Reading the interface of a minibinder against an archaeal methyltransferase

A phenylalanine sits on a loop of the target, an archaeal methyltransferase small domain-containing protein, and side chains from all three helices of a 67-residue minibinder gather around its ring. Every complex described here is a computed model, and every binding outcome is predicted rather than measured.

Target sequence: MIYERSEDSELLAKYVEEYAKGKVLDIGTGSGIQAEAALRFTKNVLAVDVDEESVNYVKKKGIKAKISDLFSNVAGKFDLIIFNPPYLPDEKLEDEKSKRITTGGKHGYEILEKFFSQANEHLNKNGKILIVFSSLTNKNKVNKLIKKNDFKFQLLESKKLFFEELYCYLIFR

Starting binder: SDLPPAEQRVRAEAERIEAEMDRRFAGLSDDQRRRRFTIMVVAFRRFVAEGRPAADLRAVYLPVQRL

Computed backbone of the complex, before any changes:
Amino acid sequence: MIYERSEDSELLAKYVEEYAKGKVLDIGTGSGIQAEAALRFTKNVLAVDVDEESVNYVKKKGIKAKISDLFSNVAGKFDLIIFNPPYLPDEKLEDEKSKRITTGGKHGYEILEKFFSQANEHLNKNGKILIVFSSLTNKNKVNKLIKKNDFKFQLLESKKLFFEELYCYLIFR
Amino acid sequence: SDLPPAEQRVRAEAERIEAEMDRRFAGLSDDQRRRRFTIMVVAFRRFVAEGRPAADLRAVYLPVQRL
Repeated sequence: MIYERSEDSELLAKYVEEYAKGKVLDIGTGSGIQAEAALRFTKNVLAVDVDEESVNYVKKKGIKAKISDLFSNVAGKFDLIIFNPPYLPDEKLEDEKSKRITTGGKHGYEILEKFFSQANEHLNKNGKILIVFSSLTNKNKVNKLIKKNDFKFQLLESKKLFFEELYCYLIFR
Repeated sequence: SDLPPAEQRVRAEAERIEAEMDRRFAGLSDDQRRRRFTIMVVAFRRFVAEGRPAADLRAVYLPVQRL
């Protein structure tokens, strides 16, 4: 409970269980938590990650997966897109490996900007997006990015952690 | 109430440090505060992963206090 990436994954998985239906895409699958949650409700789940170890790991669990940078290796449209982005920006006090793993770009929201610019082309008519992101990513900027790309959003839940707050959004057209 | 006592002490110390940093950074812009809290979150995650005692926690944040 003190800290761990599992807090954001658990919060997101809770709503994946509620909204998973039809064809599901799990972007940045990591250990496959979201994809596993979705598989309890639909067989049509694709997991992607930039990290080959993560892709191989989830494949061994029997989850359909492939290497992709966001949508770069994704074809087709989905009824639910799940994204738990890295959100920590570069910082002088971080070592090189931490920057690579934890950065969401120069300002923490740049990966979300890329995601939203691409996401519309991959949603079925009534498709939805579930994301979790941190107060550290600049909530106002995230809200503007969503609107700029002609999406609407609903805050499903927020959770206070030490030094940050997590937000889980349902996003739709 | 269900956390081990050592984890409770780390949690209590982290809360005290957070409150202190909120006050110390109150005159900064939103972006400046986010940058400092980002450094603190990364340091805190590493600290917890290392399993260090609460007594060590404040020293981890000394560099951030000097920004």

That ring is target F163, and beside it lies a second, F162. Each design below is compared with the parent sequence, meaning the best binder up to that point. Mutations are always in the binder, and target residues are marked as such.

Design 1. E18 on helix 1 forms a salt bridge with target K160, hydrogen-bonds to the backbone of target F163 and rests against that residue. On helix 2, R34 touches target L136 and N138, and V42 touches target L88. Is E18F+R34Q+V42Y a gain, a loss or a wash? Prediction: a large loss. The binder has no reliable placement. Phenylalanine cannot supply the polar bonds of E18, which may contribute, but the three mutations cannot be judged separately.

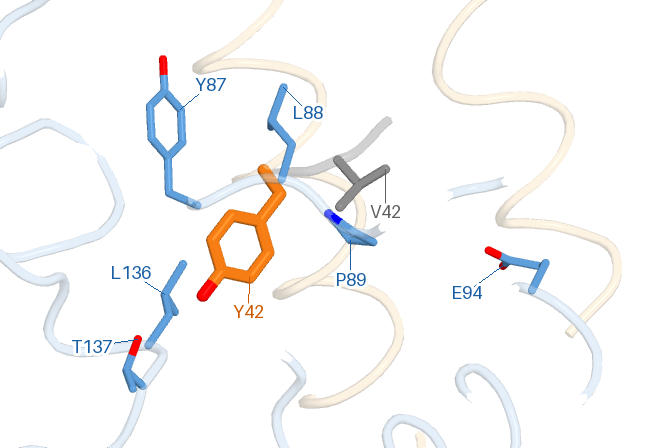
V42Y near target Y87, L88 and L136, with the old side chain in gray, the new one in orange and target residues in blue. Only one of the repeated predictions is pictured each time, with dashes for its possible hydrogen bonds; a bond that most other predictions lack is treated as absent in the text.

Design 2. R45 on helix 2 hydrogen-bonds to target Y87 and forms a salt bridge with target E164. Does R45E raise, lower or preserve binding? Prediction: it lowers it sharply. No trustworthy complex emerges. Reversing the charge probably turns an attraction to target E164 into a repulsion.

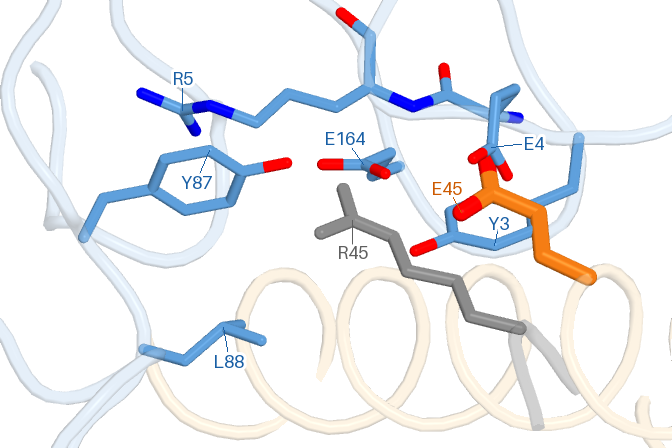
R45E laid onto the parent's pose, near target R5, Y87 and E164.

Design 3. R45Y replaces the same arginine, the partner of target Y87 and E164, with an aromatic ring. Should this count as a downgrade? Prediction: yes, a severe one. The binder's position is again uncertain. Tyrosine is neutral and can hydrogen-bond, so avoiding repulsion seems insufficient: the site likely favors arginine's positive charge and reach.

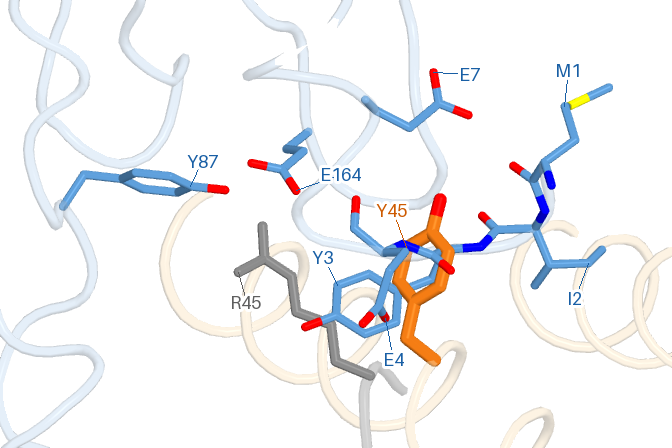
R45Y laid onto the parent's pose, near target Y3, Y87 and E164.

Design 4. R34K shortens the side chain lying against target L136 and N138 while keeping its charge. Is this variant a weaker or stronger partner? Prediction: much weaker, it appears. It settles into no dependable arrangement. Positive charge alone seems not to be enough here, and arginine's length or flat guanidinium group may provide the fit.

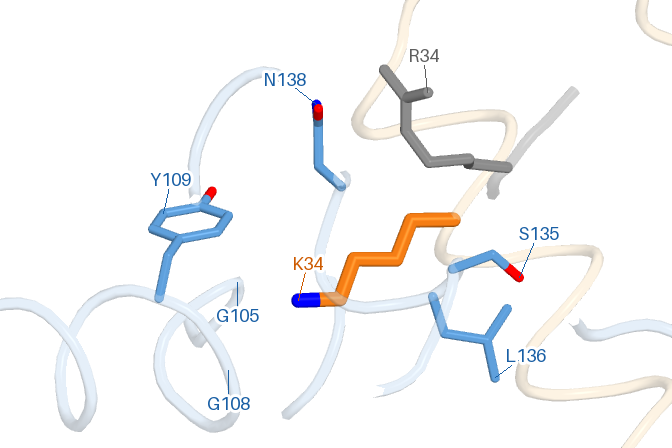
R34K beside target S135, L136 and N138.

Design 5. E15 touches target F162, R45 bonds with target Y87 and E164, and Y61 on helix 3 touches target F163. How is binding affected by E15L+R45I+Y61W? Prediction: very negatively. The model is too uncertain to show new contacts. Losing R45 could suffice, given designs 2 and 3, so this says little about the other two mutations.

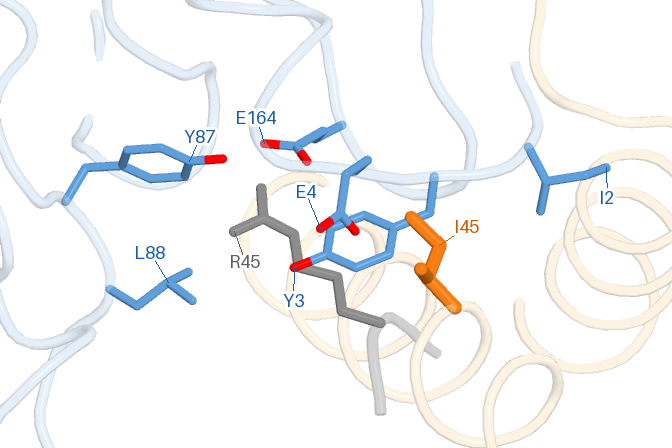
R45I laid onto the parent's pose, near target Y87, L88 and E164.

Design 6. L3, in a loop, grazes target M1, while R34 lies against target L136 and N138. If we swap in L3Q+R34H, does the binder hold on any differently? Prediction: yes, it loses much of its hold. No clear docking remains. Histidine is shorter than arginine and mostly neutral, and design 4 makes it the likelier cause, though L3Q is not tested alone.

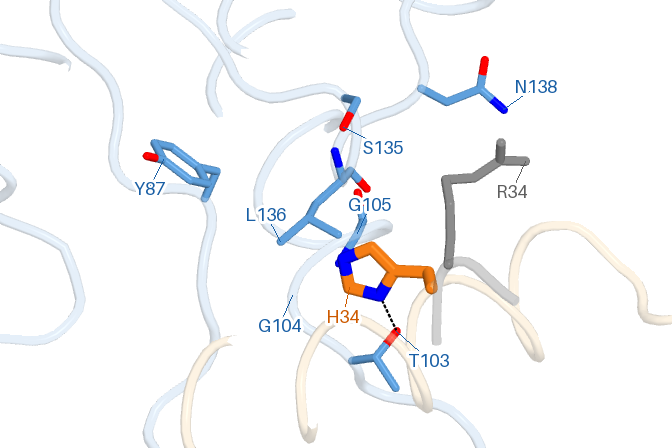
R34H near target S135, L136 and N138.

Design 7. E7 on helix 1 only brushes target I2. Is E7D, which shortens the acid by one carbon, a gain, a loss or a wash? Prediction: a wash. D7 now rests against target I2, while V42 loses its contact with target L88. These small changes may offset each other or simply matter little. The starting binder remains the parent sequence.

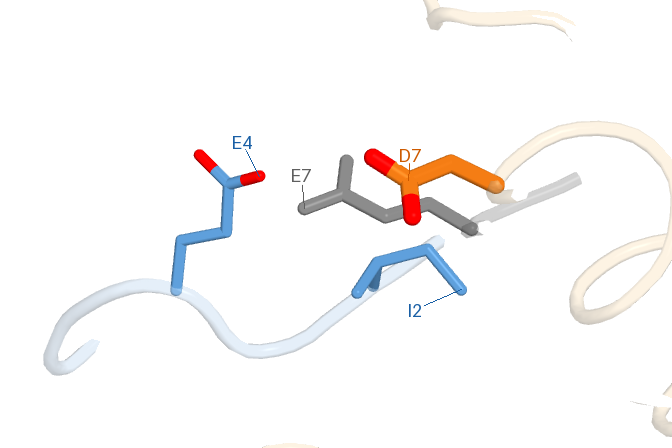
E7D beside target I2 and E4.

Design 8. P63 on helix 3 has no consistent contact with the target. Does P63E raise, lower or preserve binding? Prediction: it raises it. E63 meets target L93 and D95, and the binder shifts. M21 gains target F163 and V42 gains target I101 and T103, while V48 leaves target I2 and Y61 leaves target F163. Proline lacks the backbone hydrogen that helices use for bonding, so a steadier helix may matter as much as the new contacts. P63E is carried forward.

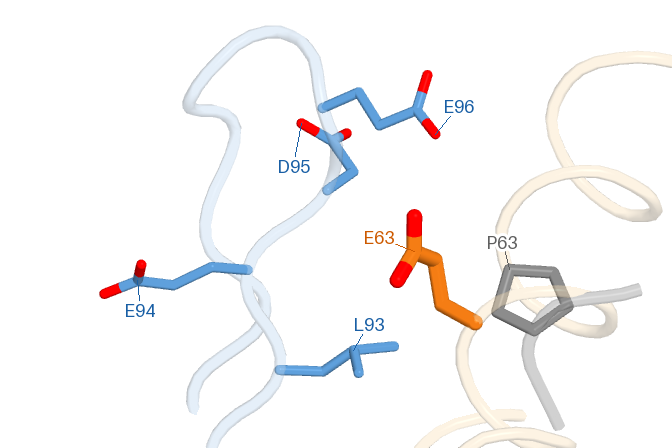
P63E beside target L93, E94, D95 and E96.

Design 9. In the new parent sequence, R11 touches target F162, R35 forms a salt bridge with target E91, and M40 touches target F163. Should R11F+R35N+M40W be considered a downgrade? Prediction: yes, a large one. F11 contacts target Y3 and F162, and W40 stays on target F163, but N35 trades the salt bridge for contact with target T103. The binder shifts, separating I39, V41 and V42 from target L93, E164 and T103, respectively. The lost charge pair or the bulky rings could be responsible.

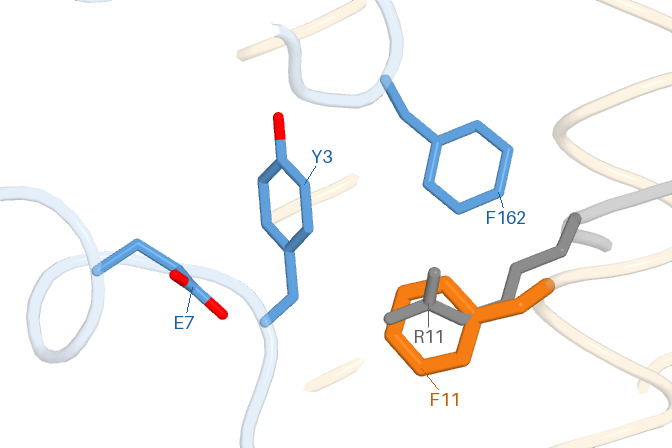
R11F among target Y3, E7 and F162.

Design 10. A14 nestles against target F162 and F163, E18 bonds with target K160 and the F163 backbone, and R35 pairs with target E91. Is A14Q+E18M+R35K a weaker or stronger partner? Prediction: far weaker, it seems. The binder cannot be placed with confidence. Glutamine may crowd the rings and methionine cannot replace the salt bridge of E18, but neither effect is isolated.

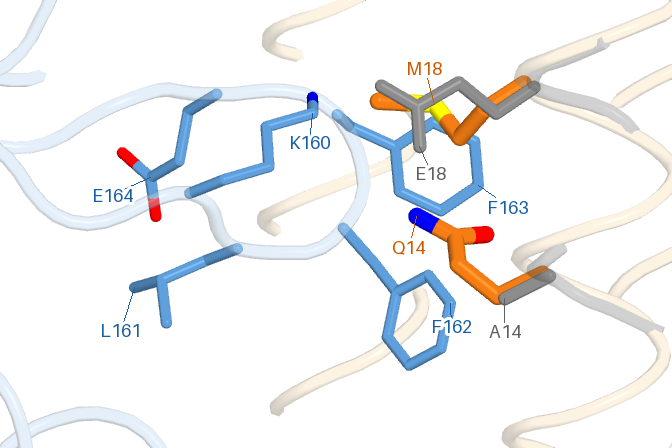
E18M and A14Q laid onto the parent's pose, near target K160, F162 and F163.

Design 11. E15 touches target F162, and T38 on helix 2 sits against target L88, P89 and T103. How does E15D+T38D affect binding? Prediction: negatively, by a wide margin. The binder docks differently, with D15 forming a salt bridge to target K97, and D38 hydrogen-bonding to target Y87 and touching target L93. A charge may be unwelcome in the largely nonpolar spot T38 occupies, and aspartate suits helices poorly. New polar bonds need not mean a better interface.

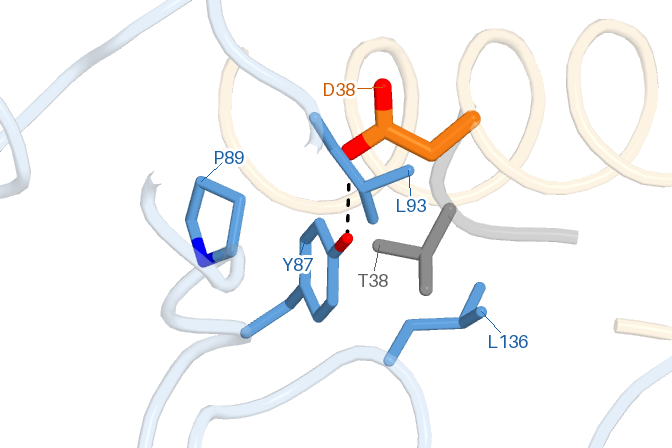
T38D near target Y87, P89 and L93, with the parent laid onto the new pose.

Design 12. E15 lies against target F162, whereas F47 on helix 2 makes no lasting target contact. If we swap in E15A+F47I, does the binder hold on any differently? Prediction: yes, it holds on better. A15 only skims target F162 and I47 stays out of the interface, so the contacts do not explain the gain. Alanine's preference for helices or altered packing within the binder might contribute. Both mutations join the parent sequence.

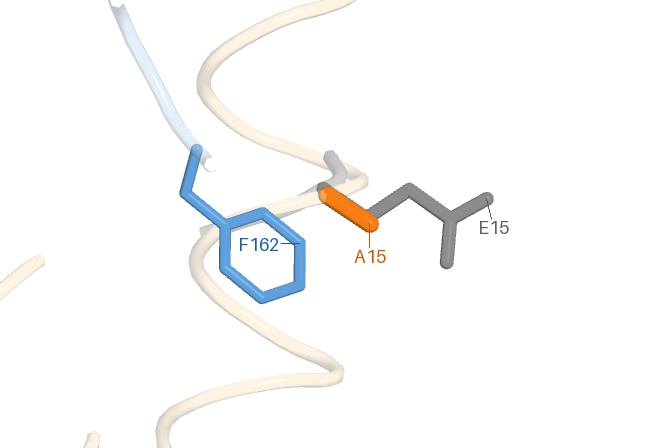
E15A beside target F162.

Design 13. A14 touches target F162 and F163, R45 pairs with target E164 while lying against the like-charged target R5, and V60 grazes target L93 and I101. Is A14G+R45I+V60F a gain, a loss or a wash? Prediction: a heavy loss. There is no credible bound structure. Removing R45 is again a plausible cause, and flexible glycine may also loosen helix 1.

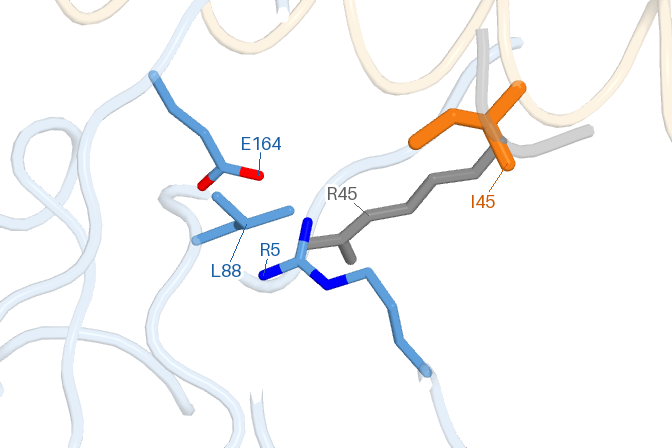
R45I laid onto the parent's pose, near target R5, L88 and E164.

Design 14. R11 rests on target F162, and A14, one helical turn away, touches both target F162 and F163. Does R11K+A14M raise, lower or preserve binding? Prediction: it lowers it greatly. The complex is left poorly defined. Methionine may be too large for the space alanine fills, as suspected for glutamine in design 10, although R11K could share the blame.

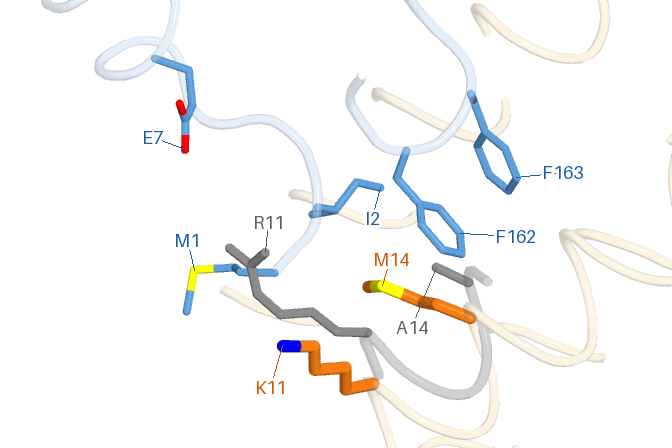
A14M and R11K near target F162 and F163.

Design 15. P5 on helix 1 has no stable target contact, R11 touches target F162, and V41 on helix 2 touches target L136, F163 and E164. Is P5V+R11M+V41R a downgrade from the parent sequence? Prediction: no, an upgrade. R41 forms a salt bridge with target E164 and lies along target Y87, L88 and L136, while R45 no longer presses against target R5. M11 keeps the contact with target F162, and V5 stays clear of the interface. Arginine's long stem and charged tip plausibly suit this mixed patch, but no mutation can take sole credit. All three are carried forward.

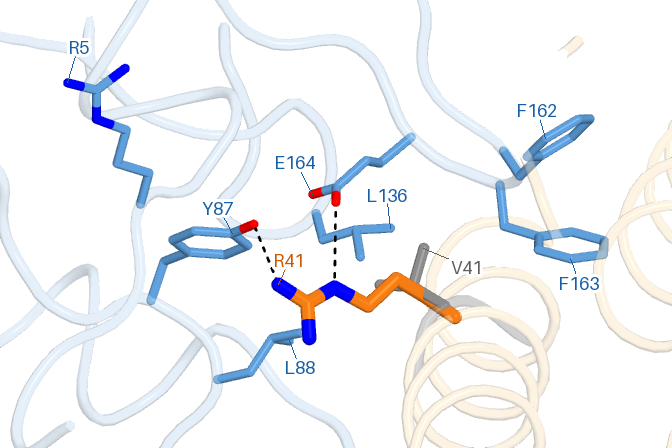
V41R among target Y87, L88, L136 and E164.

Design 16. A15 brushes target F162, F37 sits against target F163, and E63 now touches target K97. Is A15Y+F37E+E63Q a weaker or stronger partner? Prediction: weaker, it appears. Y15 lies against target F162, and R41 gains a hydrogen bond to that residue's backbone. However, E37 scarcely reaches target L136 and F163, Q63 loses steady contact, and R45 loses its salt bridge with target E164. These losses, including an aromatic neighbor for target F163, probably outweigh the gains.

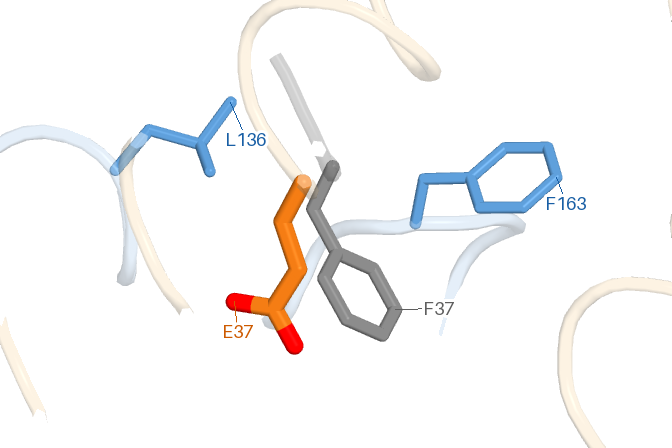
F37E beside target L136 and F163.

Design 17. E18 pairs with target K160, touches both target phenylalanines and bonds to the F163 backbone. R34 meets target L136 and N138, and F37 meets target F163. How is binding affected by E18L+R34K+F37R? Prediction: very negatively. No reliable binding geometry appears. R34K is already costly alone in design 4, and removing the bonds of E18 while putting a charge beside target F163 may add to the harm.

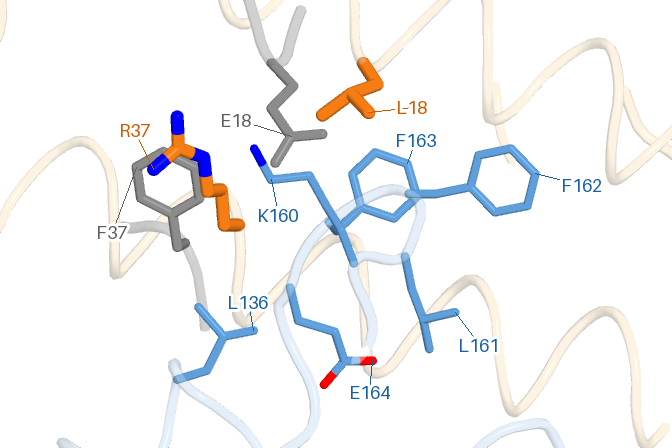
E18L and F37R near target L136, K160, F162 and F163.

The best overall is design 15, which carries P5V+R11M+E15A+V41R+F47I+P63E. It is predicted to bind far better than the start, and its interface is modeled with confidence.

Final binder: SDLPVAEQRVMAEAARIEAEMDRRFAGLSDDQRRRRFTIMRVAFRRIVAEGRPAADLRAVYLEVQRL

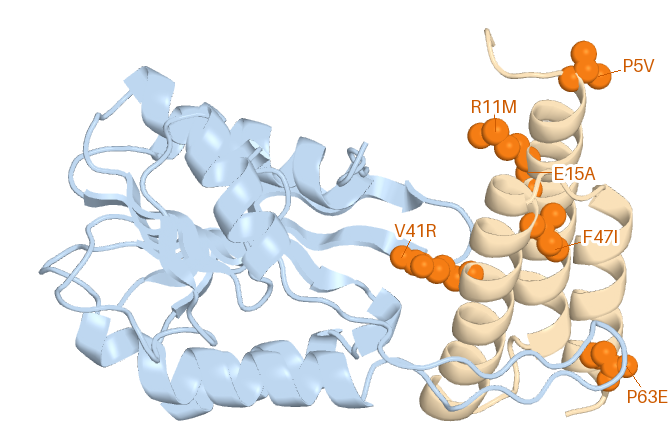
The whole final complex, with the target in pale blue, the binder in pale orange and the side chains that differ from the start as orange spheres.

What does this target want from a binder? The predictions favor a largely nonpolar cradle for target F162 and F163, built from M11, A14, I17 and M21 on helix 1 and F37, M40 and F44 on helix 2. Alanine appears to suit position 14 and an aromatic ring position 37, although both are changed only alongside other mutations.

Around that cradle, the predictions favor glutamate at 18 for target K160 and the F163 backbone, arginines at 41 and 45 for target E164, and arginine at 34 against target L136 and N138. Single mutations give the firmest evidence for keeping R34 and R45, and for preferring glutamate to proline at 63. An uncharged T38 fits beside target L88.

The models argue against replacing R45 or exchanging R34 even for lysine. More tentatively, they discourage nonpolar residues at 18, bulk or glycine at 14, and charges at 37 or 38.